# Side-chain replacements in a nanobody directed at a VOC family protein

A glutamate on a helix of the target, a VOC family protein from Bacteroidota, lies at the centre of the site studied here. The starting nanobody meets it with an aromatic ring, a hydroxyl group, a positive charge and an aliphatic side chain. All structures and binding outcomes described here are computed by prediction, and none is measured.

Target sequence: MAVPYKPAGFHNVTACTRVEDAPGCVAFLKRVFDAQDEGPELRNVKKDDGSFHVAEVKIGDTIIMVFQANEQWQAQPFSVYLYVEDCDLVYERAIANGAMSLMEPADLFYGDRNGGIRDAWGNEWWIATHKEDVSLGELAKRENAMRS

Starting nanobody: QVQLQESGGGLVQAGGSLRLSCAASGRTDDIKLVGWFRQAPGKEREFVAAIFTATDRPKYVDSVKGRFTISRDNSKNTVYLEMNSLKPEDTAVYYCGAATELRGSYSKPEDYDYWGQGTQVTVSS

Numbering runs sequentially along each chain and follows no antibody scheme. The central glutamate is the target's Glu92, in a helical stretch with Asp88, Leu89, Arg93, Ile95 and Ala96.

From the binder's CDR2, Phe52 rests on Leu89 and Glu92, Ala54 lies against Ala96, and Thr55 hydrogen-bonds to Glu92 while touching Ile95. The binder's Arg57 forms salt bridges with Asp88, Glu92 and Glu104, and its Lys59 pairs with Asp88; both lie near the target's like-charged Arg113. In CDR3, Leu102 sits against Glu92 and Arg93, and both Leu102 and Arg103 make backbone hydrogen bonds to Arg93.

## Glutamate 101 to tyrosine and serine 105 to alanine

For the mutant carrying Tyr101 and Ala105, the interface is predicted to bind far worse than the starting one. Originally, the binder's Glu101 has no stable partner and Ser105 only grazes the target's Leu89. The mutant cannot be placed reliably on the target, a loss those sparse contacts do not explain. The starting design is retained.

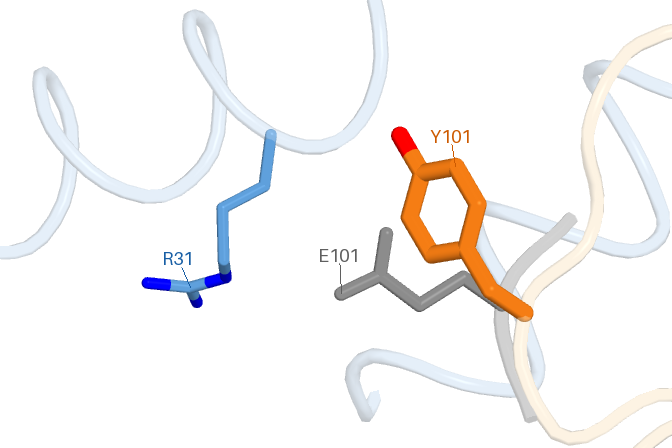
Glutamate 101 to tyrosine near the target's Arg31, with the old side chain gray, the new one orange and target residues blue. In every panel, a dashed line is a polar contact in that particular model; the discussion ignores those that don't recur across predictions.

## Glutamate 101 to threonine and serine 105 to valine

Should Thr101 and Val105 be adopted, the target is expected to be held far more weakly. Again no dependable binding arrangement emerges. Both new side chains branch at the beta carbon, which could disturb the shape of CDR3, but their effects cannot be separated. Neither is kept.

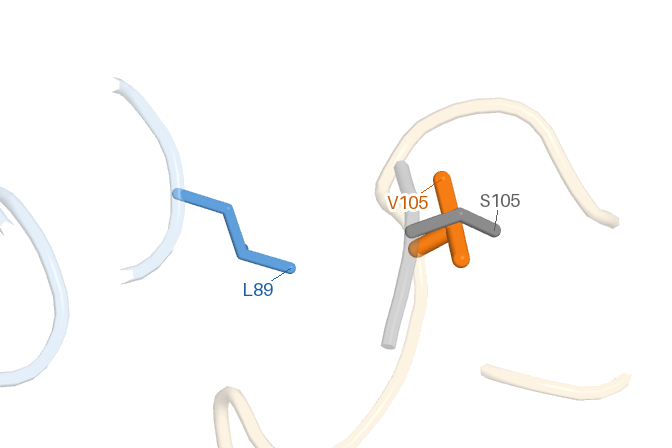
Serine 105 to valine beside the target's Leu89.

## Alanine 54 to lysine and glutamate 101 to aspartate

Where Lys54 and Asp101 are introduced, predicted affinity climbs. Lys54 gives up the alanine's contact with the target's Ala96 and merely brushes Ile95, while Asp101 still lacks a stable partner. The gains lie elsewhere: the binder's Arg57 settles against Glu92, and its Tyr106 hydrogen-bonds to Asp86 and rests on Leu89. A small reseating of the binder may be responsible. Both replacements enter the best design so far.

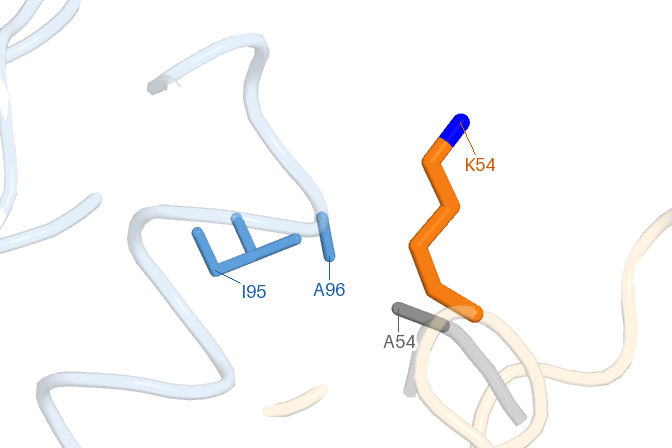
Alanine 54 to lysine, with the target's Ile95 and Ala96.

## Leucine 102 to isoleucine

Changing leucine 102 to isoleucine seems to help predicted binding. Ile102 loses the backbone hydrogen bond to the target's Arg93 but extends its packing from Glu92 and Arg93 to Leu89. The binder's Lys32, in CDR1, now reaches Ala96, while Tyr106 loosens from Asp86 and Leu89. Since the two isomers differ only in branching, a better fit to the helix is the likely cause. Ile102 is carried forward.

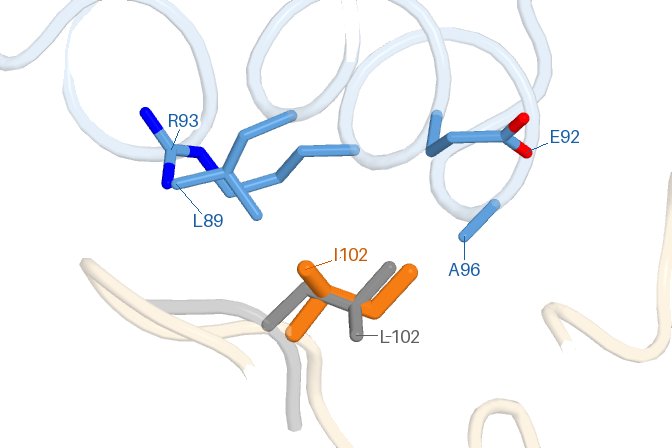
Leucine 102 to isoleucine among the target's Leu89, Glu92, Arg93 and Ala96.

## Serine 105 to tryptophan and tyrosine 106 to aspartate

For the Trp105 and Asp106 mutant, modelled binding is much worse than for the best design so far. The tryptophan lies against the target's Glu85, whereas the serine skimmed Leu89. Asp106 keeps only the tyrosine's faint contact with Leu89. The binder's Lys32 leaves Ala96, and Lys59 loses its salt bridge to Asp88. The bulky ring may displace the binder, or the added negative charge may suit this acidic surface poorly. The pair is discarded.

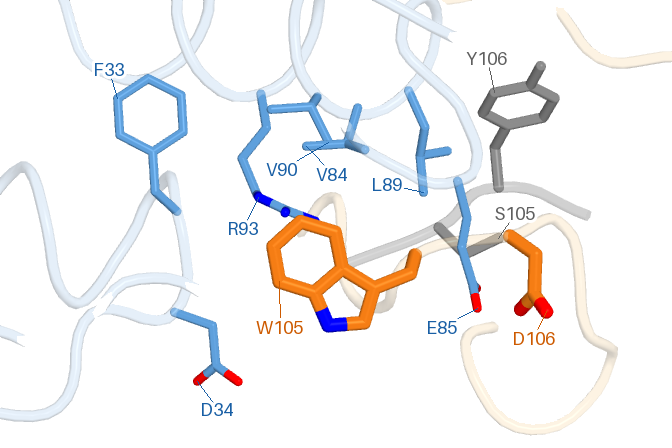
Serine 105 to tryptophan and tyrosine 106 to aspartate near the target's Glu85, Leu89 and Arg93, with the old binder laid onto the new pose.

## Phenylalanine 52 to tyrosine and isoleucine 102 to leucine

Should Tyr52 be combined with a return to Leu102, the predicted hold on the target becomes much weaker. Tyr52 lies on the target's Glu92 just as phenylalanine does. Leu102 regains its backbone bond to Arg93 but loses Leu89. The reversion probably accounts for part of the decline, and the added hydroxyl may cost more, though the contacts do not show how. Phe52 and Ile102 remain.

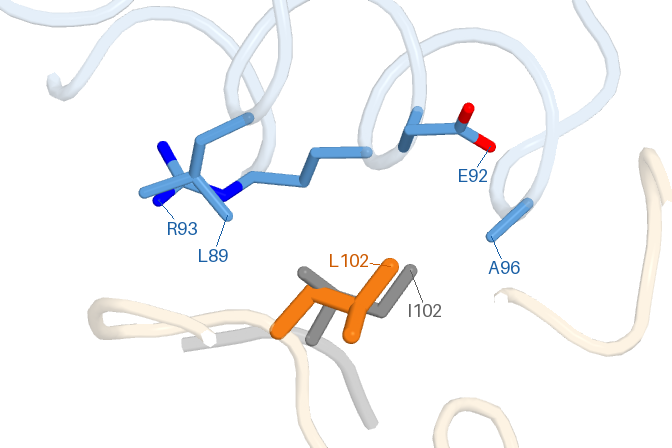
Isoleucine 102 to leucine, with the target's Leu89, Glu92, Arg93 and Ala96.

## Isoleucine 102 to leucine and arginine 103 to tyrosine

Where Leu102 accompanies Tyr103, computed affinity slips. Leucine again trades Leu89 for the backbone bond, and the binder's Lys32 loses Ala96. Tyr103 lies against the target's Arg31 and Arg93, in place of the backbone hydrogen bond from Arg103 to Arg93. Aromatic rings often pair well with arginines, but any benefit here appears insufficient to offset the leucine. The mutant is set aside.

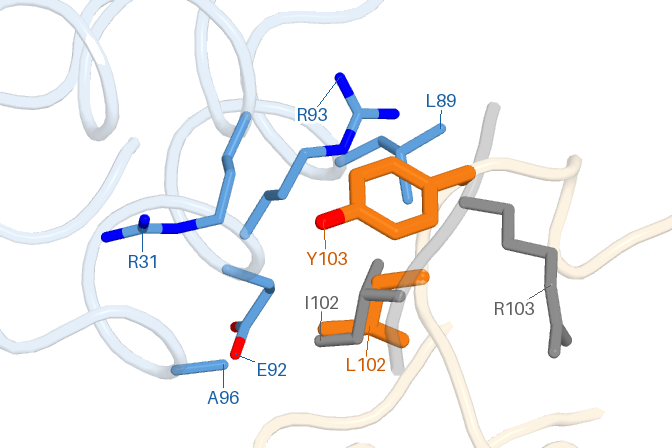
Isoleucine 102 to leucine and arginine 103 to tyrosine, with the target's Arg31, Leu89 and Arg93.

## Arginine 57 to glutamine and glycine 104 to tyrosine

Introducing Gln57 with Tyr104 seems to hurt predicted binding. Glutamine still lies against the target's Glu92, but being neutral it forfeits the salt bridges to Asp88, Glu92 and Glu104. The binder's Tyr104 touches Leu89 and Arg93 as lightly as the glycine does. Lost charge pairing plausibly outweighs any relief of repulsion from Arg113, although replacing glycine could also strain the loop. Neither replacement is kept.

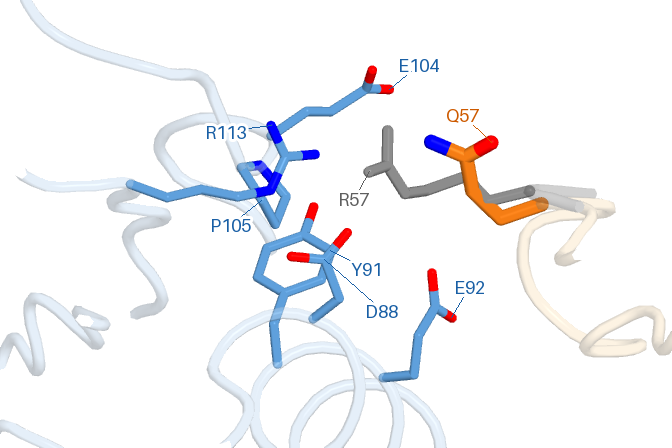
Arginine 57 to glutamine, with the target's Asp88, Glu92, Glu104 and Arg113.

## Isoleucine 102 to aspartate

For the Asp102 mutant, the interface is predicted to bind far worse. Isoleucine covers the target's Leu89, Glu92 and Arg93, whereas with aspartate no reliable complex is obtained. A short carboxylate probably cannot replace that nonpolar cover and may be repelled by Glu92, despite the positive Arg93 nearby. Ile102 stays.

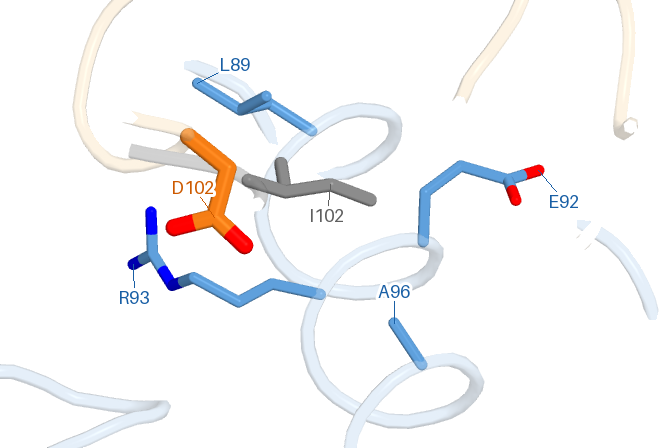
Isoleucine 102 to aspartate among the target's Leu89, Glu92, Arg93 and Ala96.

## Isoleucine 102 to leucine and tyrosine 106 to lysine

Should Leu102 and Lys106 be adopted, the target is expected to be held more weakly. Leucine makes its usual exchange of contacts, and Lys106 rests on the target's Leu89, which the tyrosine only grazes. The binder's Lys59 switches from Asp88 to Asp86, Lys54 takes over from Thr55 on Ile95, Gly104 gains a backbone bond to Arg93, and Lys32 leaves Ala96. This rearrangement apparently fails to compensate for losing isoleucine, and the best design so far stands.

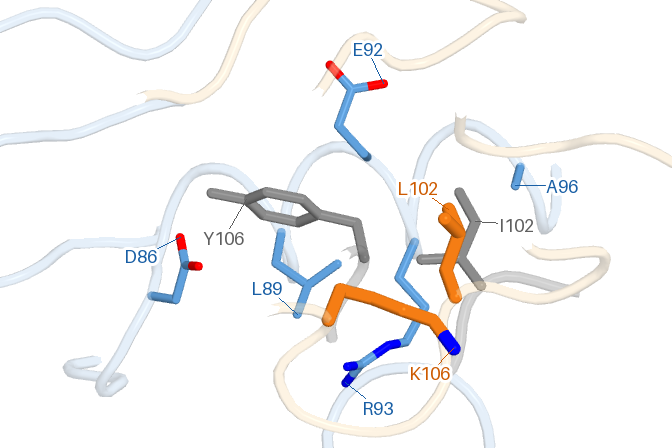
Isoleucine 102 to leucine and tyrosine 106 to lysine, with the target's Asp86, Leu89 and Arg93.

## Aspartate 101 to tyrosine

Where aspartate 101 becomes tyrosine, modelled affinity falls. In the best design so far, Asp101 makes a glancing contact with the target's Arg31, and tyrosine does no more. The contacts offer no explanation, though a large ring may fit poorly within this part of CDR3. Tyr101 is not retained.

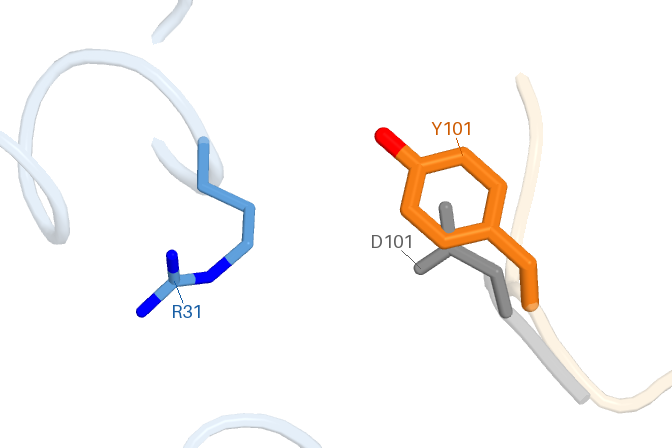
Aspartate 101 to tyrosine near the target's Arg31.

## Phenylalanine 52 to histidine and tyrosine 106 to leucine

The pairing of His52 with Leu106 seems to hurt predicted binding severely. Beforehand, Phe52 lies on the target's Glu92 and Tyr106 skims Asp86 and Leu89; afterwards, the binder's position is uncertain. A smaller, more polar ring may cover Glu92 less well, although the leucine could share responsibility. Both are dropped.

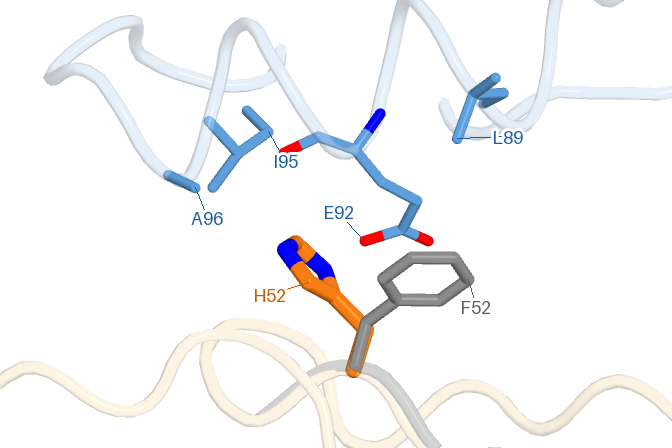
Phenylalanine 52 to histidine near the target's Leu89, Glu92, Ile95 and Ala96, with the mutant laid onto the earlier design's pose.

## Isoleucine 102 to valine and serine 105 to alanine

For the Val102 and Ala105 mutant, computed binding is much worse. Valine bonds to the target's Arg93 through the backbone and lies against Arg93 and Ala96, but leaves Leu89 and Glu92. Ala105 brushes Leu89 as serine does. Valine shares isoleucine's branching and is one carbon shorter, so reach may matter too, although loss of the serine hydroxyl could contribute. The mutant is not pursued.

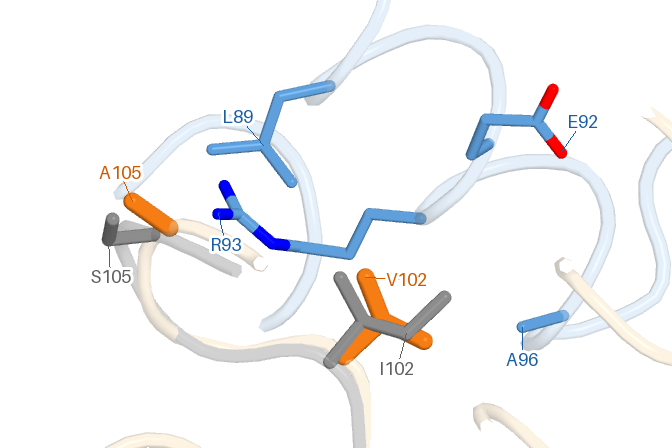
Isoleucine 102 to valine and serine 105 to alanine, with the target's Leu89, Glu92, Arg93 and Ala96.

## Aspartate 101 to threonine and aspartate 111 to tyrosine

Should Thr101 and Tyr111 be adopted, the target is predicted to be held more tightly. Thr101 loses the aspartate's faint touch on the target's Arg31, and position 111 has no stable partner before or after. The gain may therefore be indirect, arising from CDR3 shape or from less negative charge near an acidic site. Both replacements are carried forward. Tolerance of Thr101 here casts suspicion on Val105 in their earlier pairing, though the backgrounds differ.

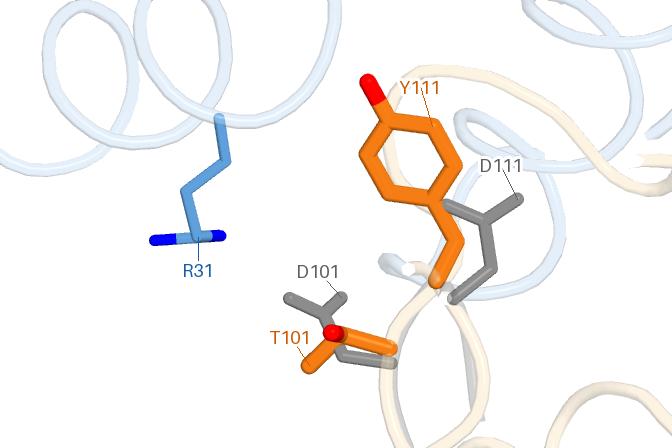
Aspartate 101 to threonine and aspartate 111 to tyrosine, with the target's Arg31.

## Phenylalanine 52 to aspartate and tyrosine 106 to phenylalanine

Where Asp52 and Phe106 are introduced, predicted affinity drops sharply, and the binder has no well-defined position on the target. Aspartate substitutes a negative charge for the ring that lies on the target's Glu92. This seems a likelier cause than removing the hydroxyl from Tyr106, which only skims Asp86 and Leu89, but neither is tested alone. The pair is discarded.

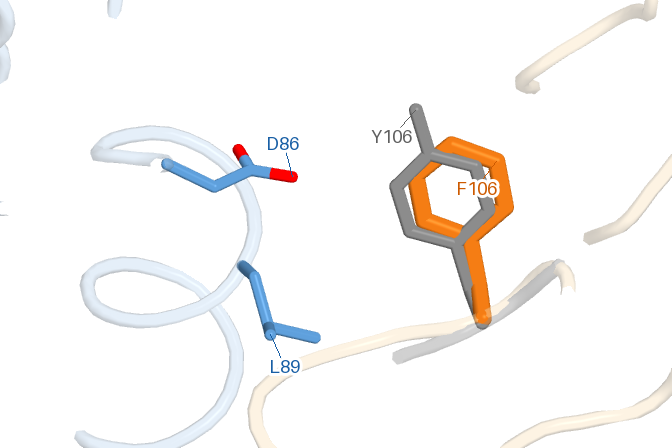
Tyrosine 106 to phenylalanine near the target's Asp86 and Leu89, with the mutant laid onto the earlier design's pose.

## The resulting design

The best design overall carries alanine 54 to lysine, glutamate 101 to threonine, leucine 102 to isoleucine and aspartate 111 to tyrosine. Its interface is modelled with confidence, and it is predicted to bind far better than the starting nanobody.

Final sequence: QVQLQESGGGLVQAGGSLRLSCAASGRTDDIKLVGWFRQAPGKEREFVAAIFTKTDRPKYVDSVKGRFTISRDNSKNTVYLEMNSLKPEDTAVYYCGAATTIRGSYSKPEYYDYWGQGTQVTVSS

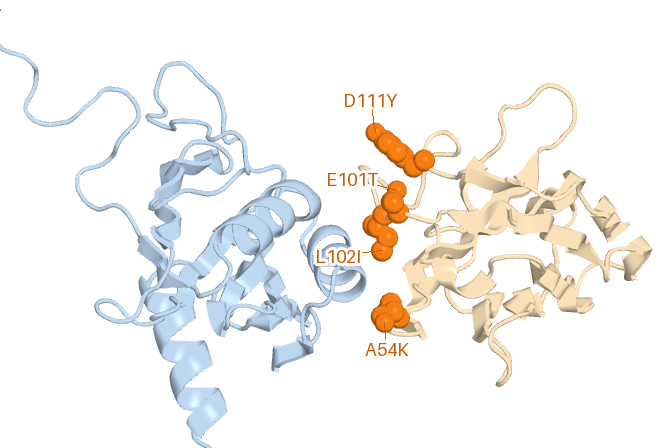
The whole final complex, with the target pale blue, the binder pale orange and side chains that differ from the start as orange spheres.

## What the target asks of a binder

The predictions favor nonpolar cover on the helix around the target's Glu92, bordered by positive charge. The clearest preference is for isoleucine at binder position 102, spanning Leu89, Glu92 and Arg93. It outperforms leucine and aspartate in single replacements, and its packing appears more valuable than a backbone hydrogen bond from that position.

In CDR2, the favored arrangement has a phenylalanine ring at 52 and a threonine hydroxyl at 55 against Glu92. Long cationic side chains at 57 and 59 meet the target's acids, with Arg57 bridging Asp88, Glu92 and Glu104, and Lys59 pairing with Asp88. The binder's Lys32 on Ala96 and the backbone bond from Arg103 to Arg93 complete the interface.

The predictions argue against acidic or shorter side chains at 102, a neutral residue at 57 and tyrosine at 101. Every mutant altering Phe52 or Ser105 also fares much worse. Of these cautions, only those on Asp102 and Tyr101 rest on single replacements, so the others remain inferences.